Designing a nanobody against a bacterial cupin domain-containing protein

Target sequence: MTGAIVEFKPGARTAWHSHPLGQTLIVTEGVGWTQVEGEPIVEFQAGDILLCPADKKHWHGATPTQGMTHVAVQEALDGKNVTWMEKVTDAQYLIGPPNG

Starting nanobody, numbered sequentially rather than by an antibody scheme: QVQLVESGGGLVQAGGSLRLSCAVSGRSIITDIMGWFRQAPGKEREFVATIAVLLGDTLYADSVKGRFTISRDTAKNMVFLQMNSLKIEDTALYYCAVARYYRRGRPLTESTVLYWGQGTQVTVSS

A model of the two together, with the target as the first chain:
């Protein structure tokens, strides 16, 4: 099991990536967005906990207007805990969560 | 493949106690959001309790608060529901669940559940 505290300034986000045994995000401050490939962007805030399923390509970060801090926790499989992929483009990111 | 198996249900008199267990195979629960739901005859399945296993944070439905306690044993990969001061209206099929999202201060909803158990029957008699 590995973990990190990660701080995102407004507009900042990870590249697309996956974890072989999944990833849990524990949001400690601010408001953020996450997306599993092929699914809508989900907004979350401090106090929320999100489970990203194993081997699903996803990203997470702050919103365009608010920063966010979370703890990320995942387990390694055969010494590997993450596969980094391409950057999340502004076009992908700025779609934002569905809101009616 | 992920499997959740509940046990510990049975017949108990009002005012009595039962402890439900949920054994999880096919995944570690250490970072999971675990919960209990129940379904009484003729009613929709309803939220009972949840625990964010890593941090130990818990939330209970108002109808069970102060009477039920959710807990976990990560070494055994199990979650428990201790049910005290049981009432006739607690009669239901009780389901263990793994949820995708936990919104702090809010009950789990069925739409966020990734895996369900088969359920264990709790029957409270007068």
């Amino acid at each position: 099991m590995t973990g990190a505290i990660v701080e995102f300034k407004p507009g900042a986000r990870t590249a697309w990536h996956s974890h072989p045994l999944g990833q849990t995000l524990i949001v400690t401050e601010g408001v953020g967005w996450t997306q599993v490939e092929g699914e809508p962007i989900v907004e979350f805030q401090a106090g929320d906990i999100l489970l990203c399923p194993a081997d699903k390509k996803h990203w997470h970060g702050a919103t365009p207007t608010q920063g966010m801090t979370h703890v990320a926790v995942q387990e390694a499989l055969d010494g590997k805990n993450v596969t980094w992929m391409e950057k999340v483009t502004d076009a992908q990111y700025l779609i934002g969560p569905p809101n009616g | 493949q992920v499997q959740l198996v509940e046990s510990g249900g049975g017949l108990v008199q009002a005012g009595g106690s039962l402890r439900l267990s949920c054994a999880v195979s096919g995944r570690s629960i250490i970072t999971d959001i675990m919960g209990w739901f129940r379904q009484a005859p003729g009613k929709e399945r309803e939220f009972v309790a949840t625990i964010a296993v890593l941090l130990g944070d818990t939330l209970y439905a108002d109808s069970v608060k102060g009477r039920f306690t959710i807990s976990r044993d990560t070494a055994k990969n199990m979650v428990f529901l201790q049910m005290n001061s049981l009432k006739i209206e607690d009669t239901a099929l009780y389901y263990c669940a793994v949820a995708r999202y936990y919104r702090r201060g809010r009950p789990l909803t069925e739409s966020t559940v990734l895996y369900w158990g088969q359920g264990t029957q709790v029957t409270v008699s007068s």

Every structure and outcome here is a computer prediction, not a laboratory measurement.

1. Q: What happens with histidine in place of Tyr102 and threonine in place of Arg104? Both CDR3 residues make backbone hydrogen bonds, Tyr102 to the target's Ile49 and Arg104 to Asp48, and they rest against Ile49 and Gly47 respectively. A: Predicted affinity falls sharply, and the starting nanobody remains the working design. The variant cannot be placed reliably on the target, so contacts offer no explanation.

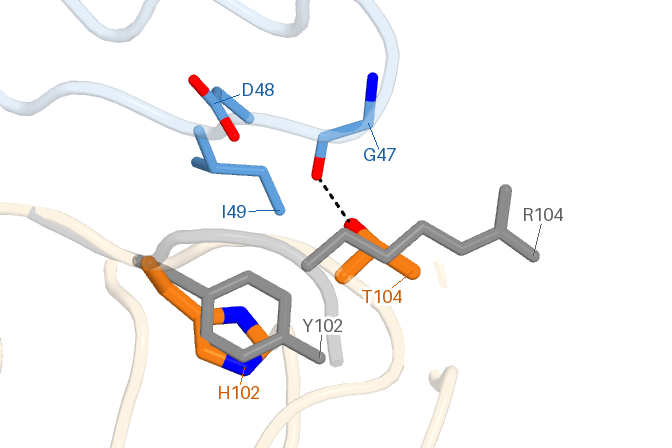
His102 and Thr104 by the target's Gly47, Asp48 and Ile49, with old side chains gray, new ones orange and target residues blue. In every panel, a dashed line is a polar contact in that particular model; the discussion ignores those that don't recur across predictions.

2. Q: What about tryptophan in place of Ile33 and leucine in place of Arg100? Ile33, in CDR1, touches the target's Ile49; Arg100, in CDR3, forms a salt bridge with Glu39 and a backbone hydrogen bond with Leu51. A: A large fall in predicted affinity rules the pair out. No dependable complex emerges. Leucine cannot form the salt bridge and tryptophan may crowd Ile49, so either could be responsible.

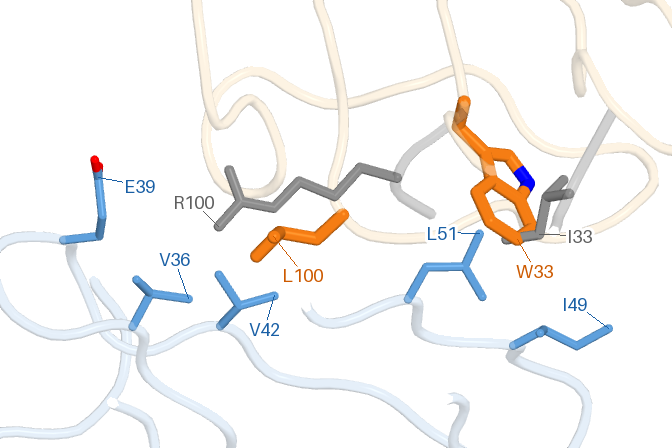
Trp33 and Leu100 with the target's Glu39, Ile49 and Leu51.

3. Q: How does serine fare in place of Ile30, a CDR1 residue lying against the target's Met1? A: Predicted affinity rises, and this becomes the working design. Ser30 only grazes Met1. A small polar residue may suit this edge better, though the contacts do not explain the gain.

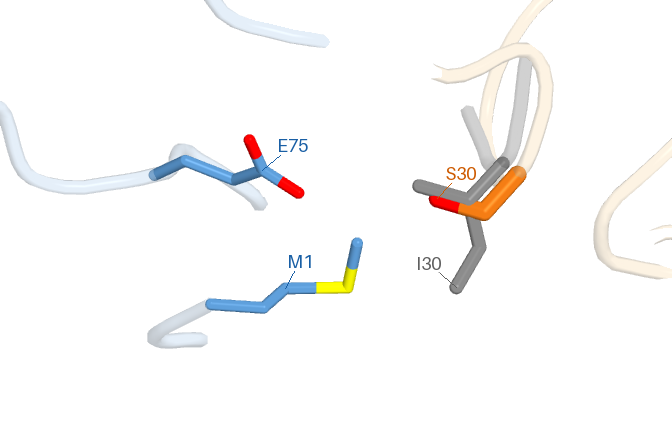
Serine replacing Ile30, near the target's Met1 and Glu75.

4. Q: What follows from isoleucine in place of Ala52 and methionine in place of Arg104? Ala52, in CDR2, brushes the target's Ile49, while Arg104 meets Gly47 and Asp48. A: Predicted affinity falls, and neither is kept. Ile52 packs against Ile49, and Met104 stays on Gly47, bonding to its backbone instead of to Asp48. The binder's Tyr101 and Arg103 gain contacts with Asp48 and Gln45 respectively, but Thr31, Tyr101 and Tyr102 lose their packing on Thr24, Val42 and Ile49. The rearrangement seems to cost more than it adds.

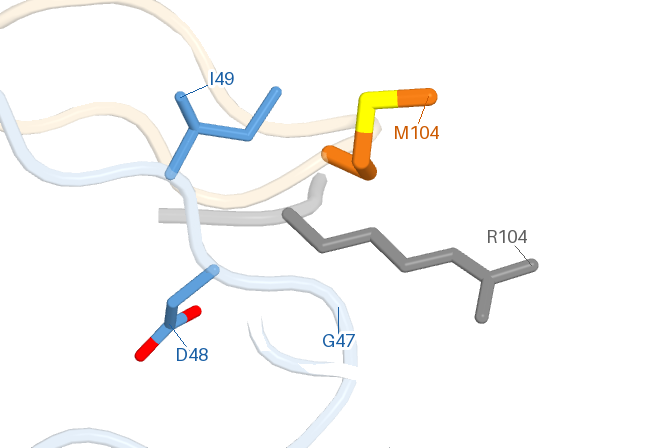
Methionine replacing Arg104, beside the target's Gly47, Asp48 and Ile49.

5. Q: And valine in place of Ile33, with isoleucine in place of Asp57? Ile33 sits against the target's Ile49; Asp57, in CDR2, has no lasting target contact. A: Both enter the working design, as predicted affinity rises. Val33 still meets Ile49, and Ile57 has no stable partner either, so the contacts leave the gain unexplained.

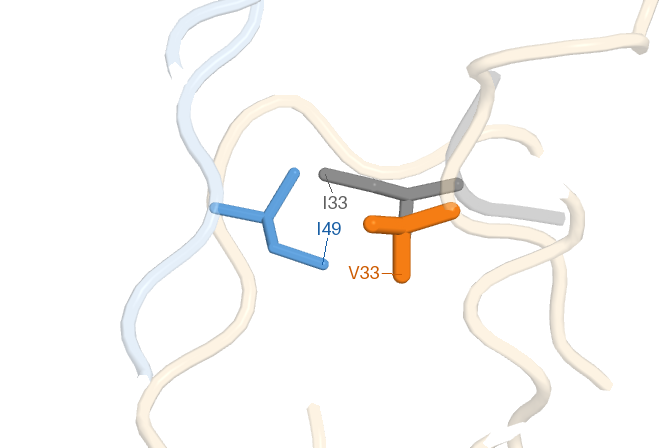
Valine replacing Ile33, next to the target's Ile49.

6. Q: What comes of lysine in place of Arg27 and isoleucine in place of Tyr102? Arg27, in CDR1, skims the target's Leu51, while Tyr102 packs against Ile49 and bonds to its backbone. A: Predicted affinity falls steeply, so the working design stands. The variant has no convincing placement. Tyr102 had the closer contact, making its loss the likelier cause.

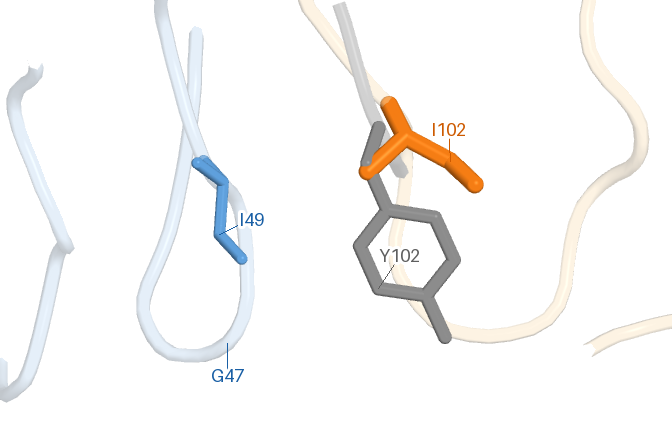
Isoleucine replacing Tyr102, with the target's Gly47 and Ile49.

7. Q: What does phenylalanine in place of Tyr102 do alongside isoleucine in place of Arg103? Tyr102 lies on the target's Ile49; its CDR3 neighbor Arg103 makes a salt bridge with Asp48 and a hydrogen bond to the Glu43 backbone. A: The pair is dropped after a large fall in predicted affinity. No trustworthy complex forms. Phenylalanine preserves the ring, whereas isoleucine can make neither of arginine's side-chain bonds, which may matter more.

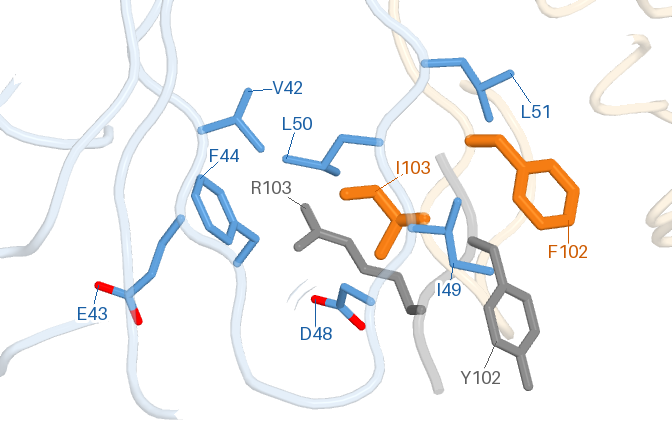
Phe102 and Ile103 with the target's Glu43, Asp48 and Ile49.

8. Q: How about phenylalanine in place of Arg27, which lightly touches the target's Leu51, and methionine in place of Tyr102, the partner of Ile49? A: Predicted affinity falls a long way, and neither carries forward. The binding position is again uncertain. Tyrosine's shape may help hold the backbones together, though it has only been replaced alongside another residue.

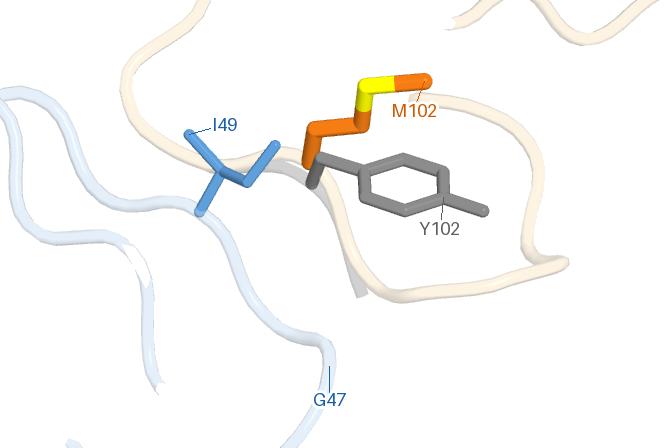
Methionine replacing Tyr102, by the target's Gly47 and Ile49.

9. Q: What is the effect of glycine alone in place of Arg103, which bonds to the target's Asp48 and Glu43? A: The fall in predicted affinity is large, and arginine stays. Gly103 makes only faint contact with Asp48, and the binder's Tyr101 loses its packing on Val42. Arginine's long, positive side chain probably anchors the loop, while glycine may also loosen it.

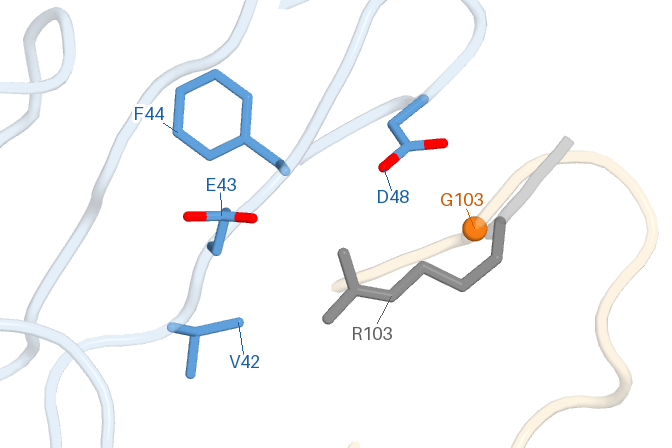
Glycine replacing Arg103, with the target's Val42, Glu43, Phe44 and Asp48.

10. Q: What changes with methionine in place of Thr31, a CDR1 residue that touches the target's Met1 and Thr24 and hydrogen-bonds to the latter? A: Predicted affinity holds about level, and the working design keeps threonine. Met31 packs against Met1, Val73 and Gln74, with a backbone hydrogen bond to Thr24. Wider packing may offset the lost hydroxyl.

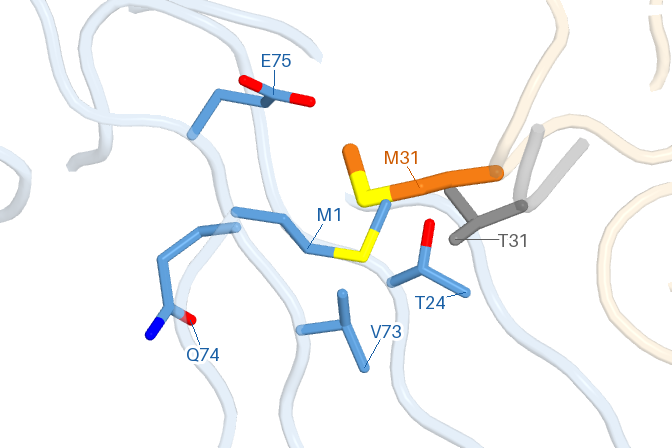
Methionine replacing Thr31, among the target's Met1, Thr24, Val73 and Gln74.

11. Q: What if glycine in place of Arg103 comes with asparagine in place of Leu114? Arg103 engages the target's Asp48 and Glu43; Leu114, later in CDR3, rests on Leu51 and Pro53. A: Predicted affinity falls heavily, and both are set aside. The variant finds no reliable position. Glycine alone already causes a large fall, so the cost of putting polar asparagine on this hydrophobic patch is unknown.

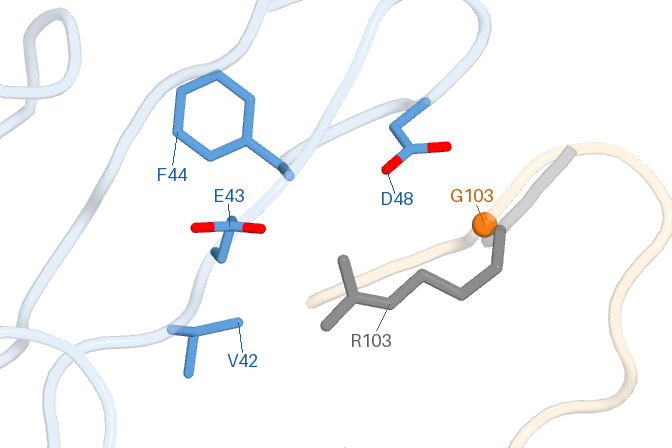
Glycine replacing Arg103, shown beside the target's Glu43 and Asp48.

12. Q: What results from phenylalanine in place of both Val33 and Tyr101? Val33 contacts the target's Ile49, and Tyr101, in CDR3, lies against Val42 and Leu50. A: With predicted affinity falling sharply, the working design is unchanged. No credible complex is modelled. As with tryptophan, a ring at 33 may be too bulky, though Tyr101's missing hydroxyl could also contribute.

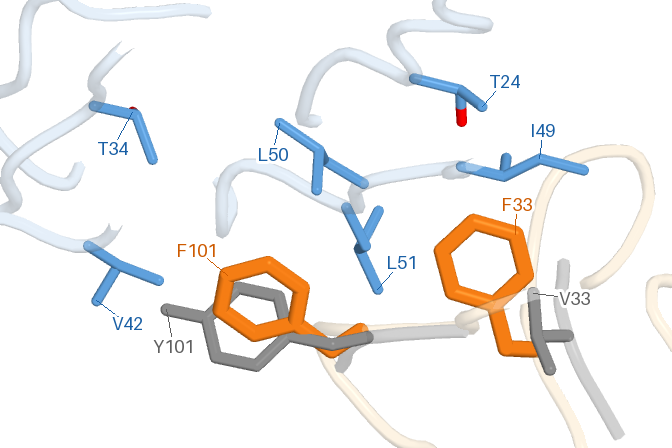
Phe33 and Phe101 with the target's Val42, Ile49 and Leu50.

13. Q: How do tyrosine in place of Leu54 and serine in place of Tyr101 fare? Leu54, in CDR2, just reaches the target's Ile26, while Tyr101 covers Val42 and Leu50. A: Predicted affinity falls far, and the variant is discarded. Tyr54 packs against Ile26, but Ser101 merely brushes Ile49 and Leu50. Serine may be too small and polar for this surface, though Tyr54 could share the blame.

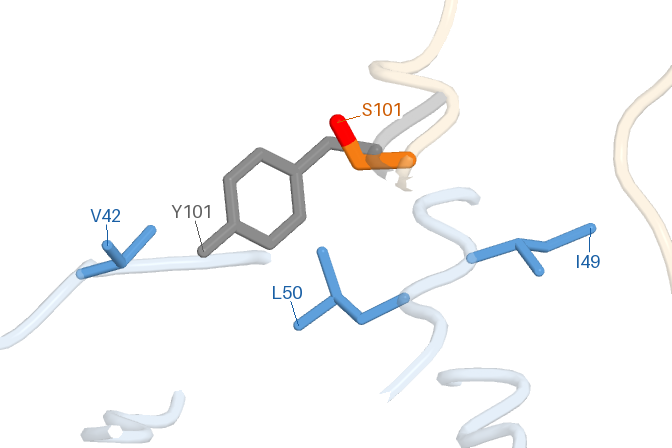
Serine replacing Tyr101, near the target's Val42, Ile49 and Leu50.

14. Q: What about phenylalanine in place of Leu55, a CDR2 residue nestled against the target's Ile26? A: Leucine stays, because predicted affinity falls. Phe55 touches the same residue, so the contacts give no clear reason; a flat ring may fit less well.

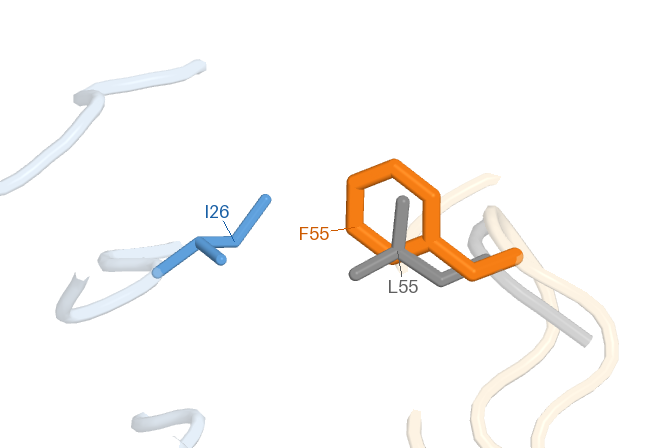
Phenylalanine replacing Leu55, against the target's Ile26.

15. Q: What happens with isoleucine in place of Val33 and valine in place of Tyr101? Val33 meets the target's Ile49, and Tyr101 meets Val42 and Leu50. A: Predicted affinity rises, giving a new working design. The restored Ile33 packs against Ile49, and Val101 keeps Leu50 but gives up Val42. Valine is hydrophobic and favors an extended backbone, which may suit pairing with this target strand, but neither replacement can be credited alone.

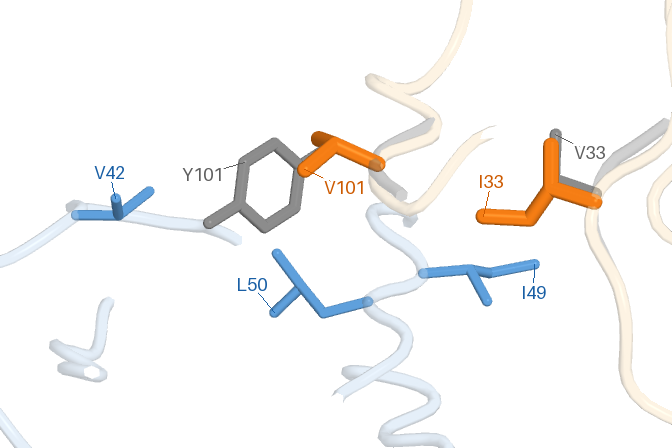
Ile33 and Val101 with the target's Val42, Ile49 and Leu50.

16. Q: What comes of threonine in place of Ser28 and valine in place of Ala52? Ser28, in CDR1, makes no consistent target contact, and Ala52 grazes the target's Ile49. A: Predicted affinity is essentially unchanged, and neither is adopted. Thr28 also lacks a partner, while Val52 packs against Ile49. As with Ile52, the added contact brings no evident benefit.

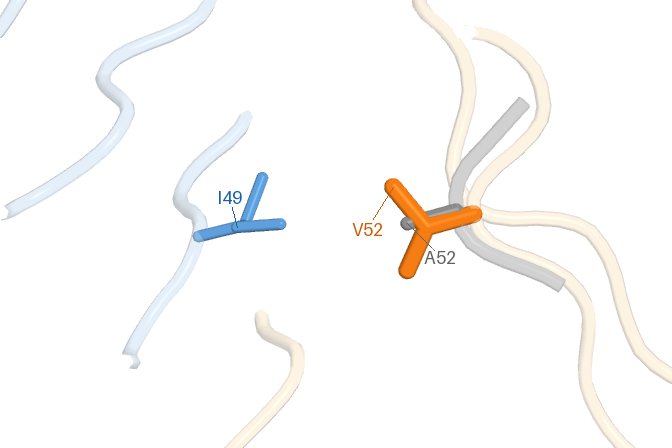
Valine replacing Ala52, beside the target's Ile49.

The best design overall is variant 15, which differs from the start by Ser30, Ile57 and Val101. Its predicted affinity is far higher than the starting nanobody's, and its modelled interface is moderately confident.

Final sequence: QVQLVESGGGLVQAGGSLRLSCAVSGRSISTDIMGWFRQAPGKEREFVATIAVLLGITLYADSVKGRFTISRDTAKNMVFLQMNSLKIEDTALYYCAVARVYRRGRPLTESTVLYWGQGTQVTVSS

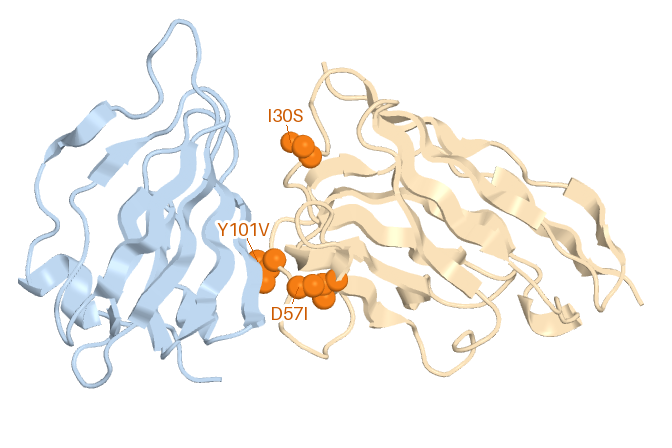
The final complex, with the target pale blue, the binder pale orange and side chains that differ from the start as orange spheres.

The predictions favor a binder whose CDR3 runs along the target's strand from Gly47 to Leu51, held by backbone hydrogen bonds from binder residues 100, 102 and 104. They favor arginine at 103, facing the target's Asp48 and Glu43, where glycine alone is very costly. Arg100 opposite Glu39, Tyr102 on Ile49 and Arg104 on Gly47 also look worth keeping, although the evidence comes only from paired replacements.

Around that core, the predictions favor modestly sized aliphatic side chains: valine at 101 on the target's Leu50, isoleucine or valine at 33 on Ile49, and leucine at 55 on Ile26 and at 114 on Pro53. Position 31, by the target's Thr24, accepts threonine or methionine, and serine beats isoleucine at 30. They argue against phenylalanine at 55 and, less certainly, against aromatic rings at 33 and serine at 101.